User: A lone tryptophan sits among the helices of this binding site, on a DUF837 domain-containing protein from Methylobacteriaceae.

The target sequence is: MPFAVSPFSTSPPIVERVKAYRSFLFDRWVEAKRHAQVSEDPADHRAAVDAYTAFMRAHLSSEERTRLDLEDEIACLTVENGRLQARLHTPEEHHG

The starting minibinder, 64 residues long, is: MYDTLIRALDSQMRIYRRAFPRAVEEYREAGREEAVRELREEFGGPQRQARALRRALVRARRAA

Folding the sequences together gives this model.
Amino acid sequence: MPFAVSPFSTSPPIVERVKAYRSFLFDRWVEAKRHAQVSEDPADHRAAVDAYTAFMRAHLSSEERTRLDLEDEIACLTVENGRLQARLHTPEEHHG
Amino acid sequence: MYDTLIRALDSQMRIYRRAFPRAVEEYREAGREEAVRELREEFGGPQRQARALRRALVRARRAA
Repeated sequence: MPFAVSPFSTSPPIVERVKAYRSFLFDRWVEAKRHAQVSEDPADHRAAVDAYTAFMRAHLSSEERTRLDLEDEIACLTVENGRLQARLHTPEEHHG
Repeated sequence: MYDTLIRALDSQMRIYRRAFPRAVEEYREAGREEAVRELREEFGGPQRQARALRRALVRARRAA
């Protein structure tokens, strides 16, 4: 990677594309939030929350998103394992 | 199912916690103080709503 970038050259296109995408999501969130402020429809509030979440996710790298997804999966499996272990120790919960 | 909803809320709150300081820092470095202000004002809203909903779901789960 010698001489790939100097202080006098342009920024990498990937950085500019990511910043543009985040700016687009920011504007969408602001728009959805303003709509929800004048609307009493709960669906409009949910859309604003979804837009905020999408904007926040855009600040994670693909590696960080993968790590968080794996952490969620581990947490889910840990809870499920605990429930299965409880079933093995408490047969009475089959009554129902 | 309450457990599925609680897990989804916890995942959403993890995203917010990891991403929010980066979003603020990026806009602060860009000199966008208006955007930083708007992010901070709205950060509390979604996070407070998620915590309140989680608390209600935990209560409902214990009552069931």

How do they meet?

Expert: Every structure and outcome here is a model's prediction, and none comes from an experiment. That tryptophan, target W29, belongs to an aromatic patch with F26, Y52 and F55, which the binder's second helix lies against. Its first helix runs from target C76 and D72 past M56 to H59 and R22. Each candidate is compared with the baseline, the best design so far.

User: Binder E26, in the first helix, forms a salt bridge with target R22. Does the E26Q variant still hold onto the target as well as before?

Expert: No, it is predicted to hold on less well, so E26 stays. The candidate cannot be placed reliably on the target, leaving its contacts unknown. Glutamine resembles glutamate in size but is neutral, which suggests that the charge matters.

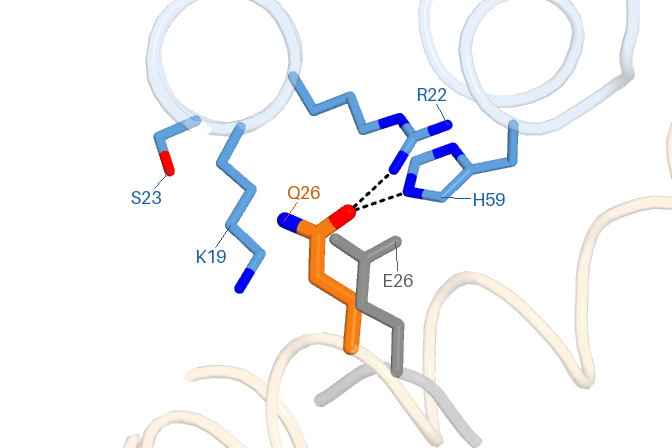
E26Q, with the old side chain in gray, the new one in orange, and target K19, R22, S23 and H59 in blue. The close-ups each come from a single predicted structure, whose polar contacts are dashed; the description keeps to bonds found in a majority of the models.

User: Binder P46, in the second helix, rests against target Y52. Does P46Q make this binder stickier?

Expert: Yes, far stickier in the prediction, and it becomes the baseline. Q46 itself only grazes target V49 and Y52, but the binder backbone at L39 and F43 gains hydrogen bonds to Y52. Proline disrupts helices, so removing it may let this stretch settle against the tyrosine.

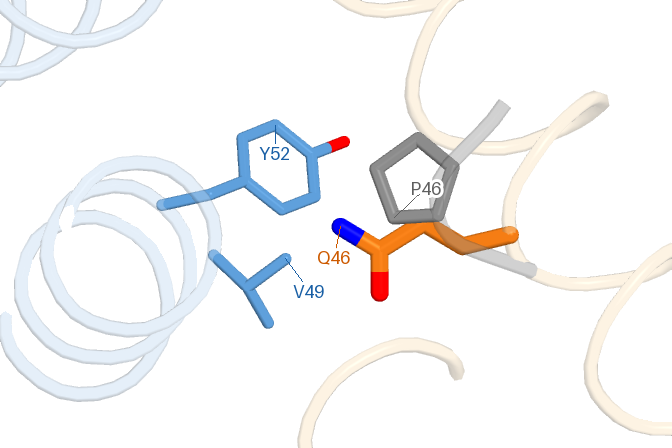
P46Q beside target V49 and Y52.

User: In the same helix, binder L39 contacts target F26, W29 and F55, besides its backbone bond to Y52, while binder E42 touches W29 and Y52. Does L39F/E42R make this a better binder?

Expert: No, a far worse one by prediction, and neither replacement is kept. F39 meets target F55 and M56, while R42 lies on W29, near the positive K33. The binder shifts, gaining contact with target T78 and L68 but losing first-helix contacts with Y52, T53 and R57. Extra bulk and charge repulsion may both contribute.

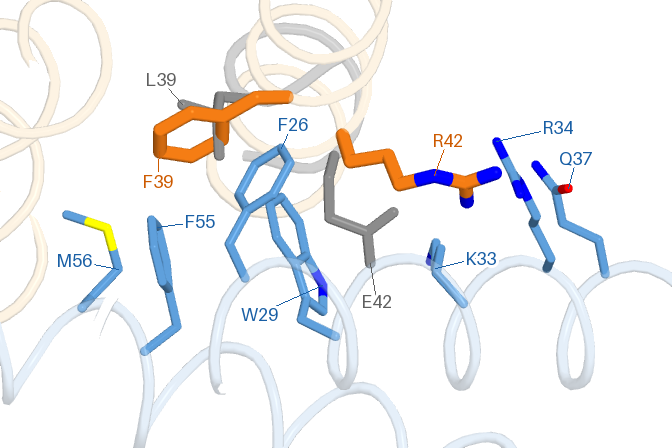
L39F/E42R among target F26, W29, K33, F55 and M56.

User: Binder E38, also in the second helix, leans on target W29. Rank E38I against the baseline: which binds more strongly?

Expert: The baseline is predicted to bind more strongly, so it stays. I38 reaches target F26 as well as W29, but hydrogen bonds disappear between binder E26 and target H59, and between the binder backbone and target Y52. The added hydrophobic contact may come at the expense of the surrounding fit.

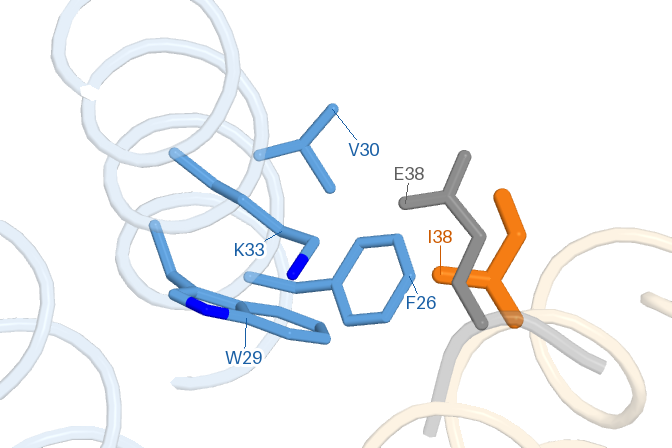
E38I near target F26, W29, V30 and K33.

User: Binder R7, early in the first helix, touches target C76. Is R7P likely to gain or lose affinity?

Expert: Likely neither; predicted affinity holds, and the baseline keeps R7. P7 just brushes target A75 and V79. The arginine apparently contributes little, and proline may be tolerated because it is near the start of the helix.

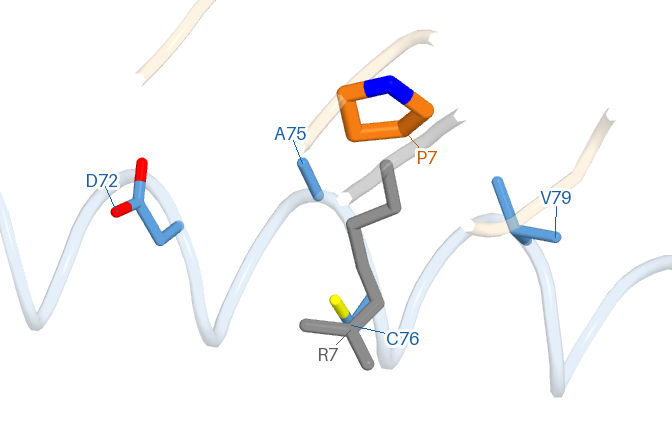
R7P with target D72, A75, C76 and V79.

User: Further along, binder I15 contacts target M56 and R57, and binder R18 contacts target L60. Would I15L/R18W tighten or loosen the grip?

Expert: Neither, according to the model, so the pair is not carried forward. L15 keeps the old partners and adds target L68, while W18 spreads across L60, E64, R67, L68 and E71. The contacts do not explain why this broader coverage brings no gain.

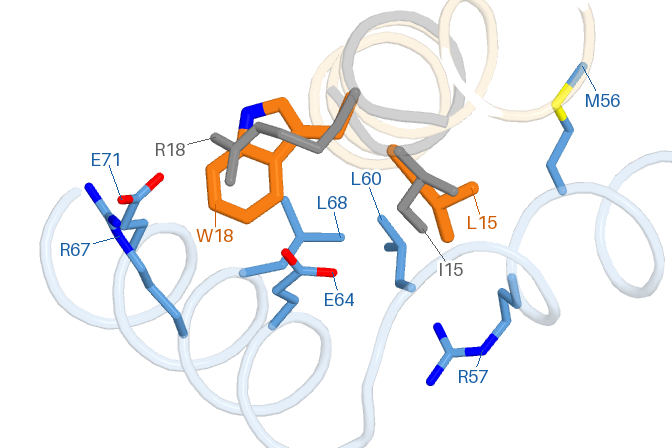
I15L/R18W against target M56, R57, L60, E64, R67, L68 and E71.

User: Back at binder R7, which touches target C76, does the R7Y variant still hold on as well as before?

Expert: Yes, just as well in the prediction, leaving the baseline unchanged. Y7 lies against target D72 and A75, hydrogen bonding to D72 and to the backbone of E71 and D72. With arginine, proline and tyrosine all ranking alike, this position seems to matter little.

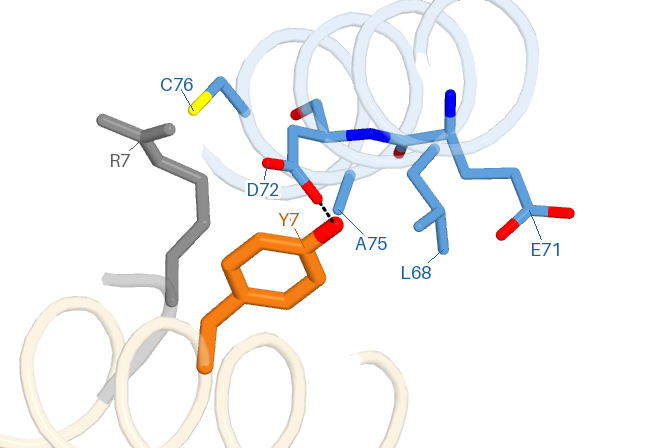
R7Y beside target L68, E71, D72, A75 and C76.

User: In the first helix, binder R18 touches target L60, and binder Y27 sits against target F26 and F55. Does R18H/Y27T make the binder stickier?

Expert: No, it is modelled as about equally sticky, and neither replacement is adopted. H18 contacts target L68, and T27 scarcely reaches F55. The tyrosine ring may be dispensable, although the replacements could also offset each other.

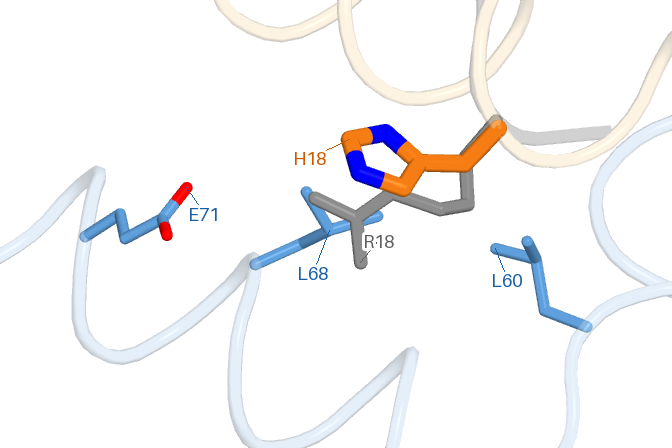
R18H near target L60, L68 and E71.

User: Binder L39 nestles among target F26, W29 and F55, with its backbone bonded to Y52. Assess whether L39Y is likely to gain or lose affinity.

Expert: It is predicted to lose affinity, so L39 remains. Y39 meets target Y52, F55 and M56, and the binder shifts. Its N-terminal end gains contact with target A75 and T78, while first-helix contacts with Y52, T53 and R57 go. Both candidates with a ring at position 39 move the binder, suggesting that leucine fits a space too tight for aromatics.

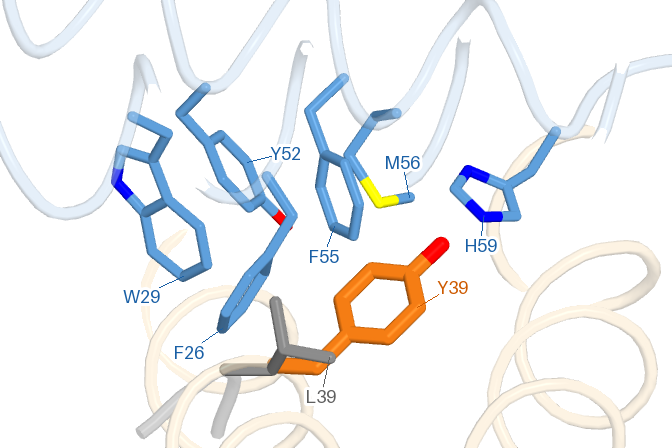
L39Y among target F26, W29, Y52, F55, M56 and H59.

User: In the first helix, binder A8 has no consistent partner, while binder R14 touches target L68 and forms a salt bridge with D72. Would A8I/R14A tighten or loosen the grip?

Expert: It is expected to tighten it, and both replacements join the baseline. I8 lies against target E71, I74 and A75, while A14 makes no lasting contact. Binder L5 now reaches target A75, T78 and V79, as first-helix contacts with Y52, T53 and R57 are lost. Hydrophobic packing along this target helix plausibly outweighs the salt bridge, but neither replacement can be credited alone.

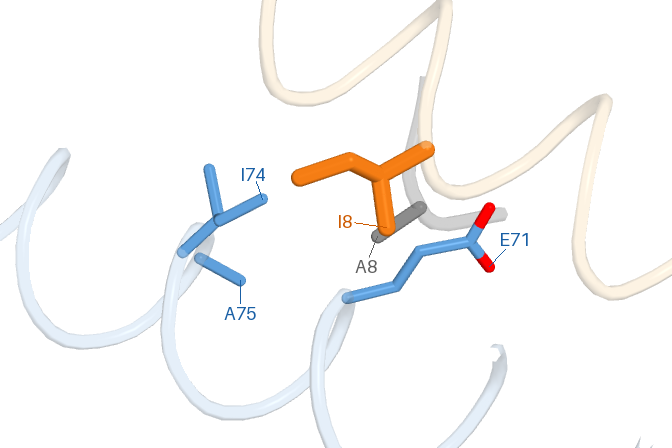
A8I beside target E71, I74 and A75, with the old binder laid onto the new pose.

User: Binder E42, in the second helix, rests on target W29 and Y52. Does the E42D variant hold on as well as before?

Expert: Yes, the computed hold is about the same, and E42 stays. D42 keeps those partners, hydrogen bonds to W29 and forms a salt bridge with target K33. Binder Q46 gains a hydrogen bond to Y52, but other binder residues lose packing against F26 and W29. The shorter acid may simply trade one set of interactions for another.

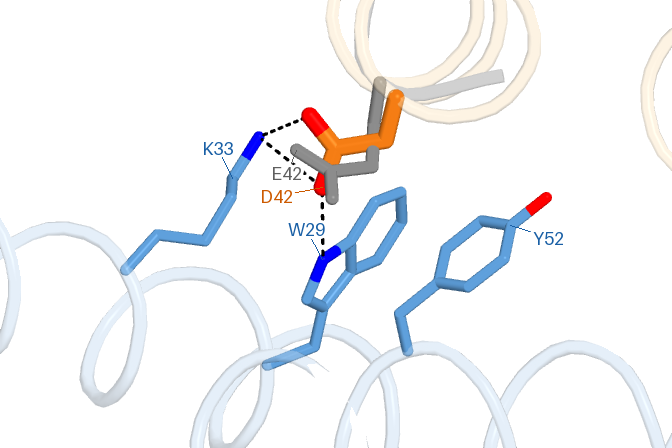
E42D with target W29, K33 and Y52.

User: Binder F20, in the first helix, only skims target Y52 and M56. Does F20S make the binder stickier?

Expert: No, about equally sticky by prediction, so the baseline stands. S20 has a glancing contact with target M56, while binder E42 pairs with target K33 and binder Q46 hydrogen bonds to target Y52. The large ring apparently supplies little in this baseline.

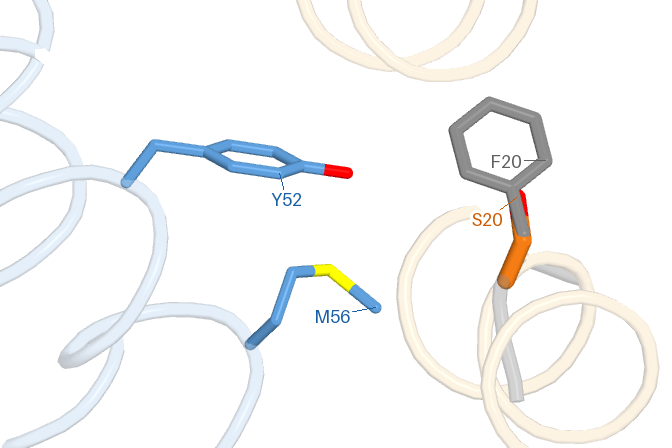
F20S near target Y52 and M56.

User: Its neighbor, binder P21, has no stable contact with the target. Does P21E make this a better binder?

Expert: Yes, the model says it does, and this becomes the baseline. E21 has no regular partner either. However, binder A19 gains contact with target M56 and L60, and binder R22 with target H59, while binder L39 leaves target F26. Removing proline may make the first helix more regular and seat the neighboring residues better.

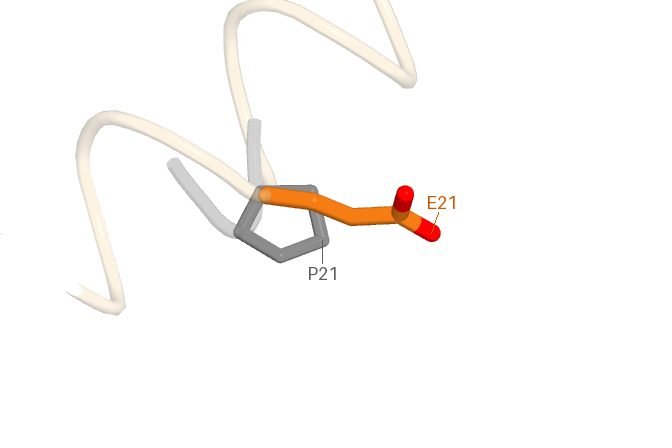
P21E, with no target residue close enough to be drawn.

User: Binder F43, in the second helix, lightly touches target Y52 and M56. Which binds more strongly, F43I or the baseline?

Expert: The baseline, in the prediction, so F43 is retained. I43 has no persistent target contact. Binder F20 settles onto Y52 and M56, and binder I15 swaps target L60 for E64. Binder Q12 loses its hydrogen bond to the target L68 backbone, and binder R18 its salt bridge with E64. F43 may support the arrangement of the binder's helices despite its slight direct contact.

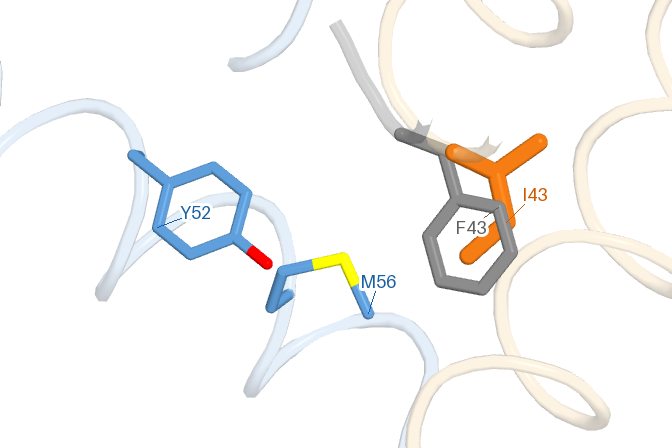
F43I with target Y52 and M56.

User: Binder I8 lies against target E71, I74 and A75. Is I8V likely to gain or lose affinity?

Expert: Likely neither; computed affinity holds, and I8 stays. V8 keeps target E71 and I74 but no longer reaches A75, so a smaller branched hydrophobic side chain seems sufficient.

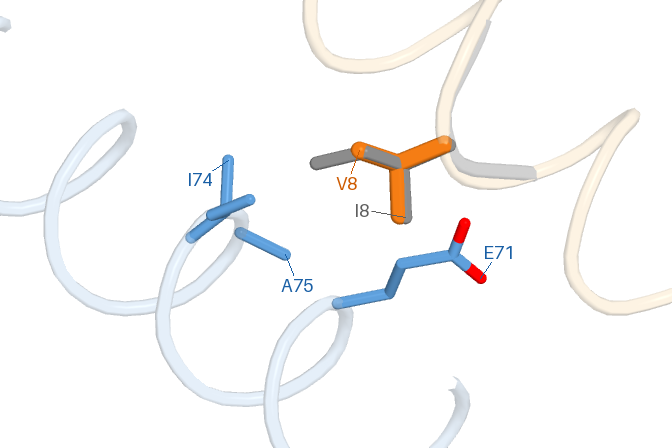
I8V beside target E71, I74 and A75.

User: In the first helix, binder L5 contacts target A75, T78 and V79, while binder F20 grazes target M56. Would L5S/F20V tighten or loosen the grip?

Expert: It is predicted to loosen it, and neither replacement is kept. S5 makes no sustained contact, while V20 rests on M56. Binder T4 loses target T78, and binder R22 loses its packing against target H59. Since position 20 tolerates serine in an earlier baseline, losing leucine is the likelier cause, though no candidate isolates it.

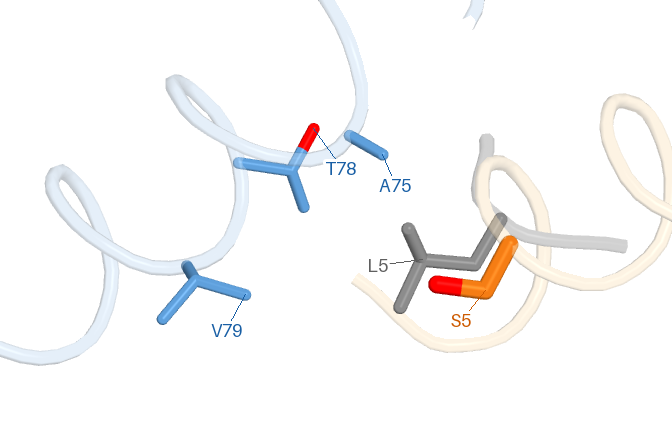
L5S near target A75, T78 and V79.

User: Which design ranks best overall?

Expert: The candidate carrying A8I/R14A/P21E/P46Q, which is predicted to bind far better than the start and has a confidently modelled interface.

Its sequence is: MYDTLIRILDSQMAIYRRAFERAVEEYREAGREEAVRELREEFGGQQRQARALRRALVRARRAA

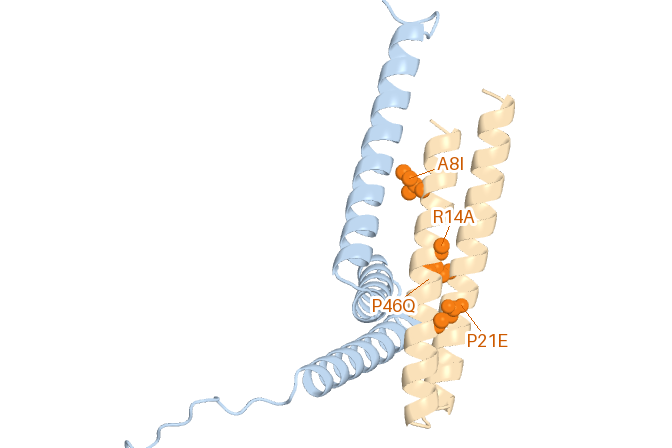
The whole final complex, with the target in pale blue, the binder in pale orange and the side chains that differ from the start as orange spheres.

User: What does this target want from a binder?

Expert: The predictions favor hydrophobic side chains along the target helix from E71 to V79: probably leucine at binder position 5, and isoleucine or valine at 8. Binder I15, Y16 and A19 cover the region around target M56, L60 and L68. At the aromatic patch, they favor binder L39, flanked by E38 and either acid at 42 near target K33. They also favor a negative charge at binder 26 facing target R22, phenylalanine at 43, and Q46 beside target Y52.

They argue against proline at binder 21 or 46, an aromatic ring at 39, and isoleucine at 38 or 43. A positive charge at 42 and serine at 5 are suspect, though each appears only in a pair. Extra contacts at binder 7, or at 15 and 18 together, bring no predicted benefit.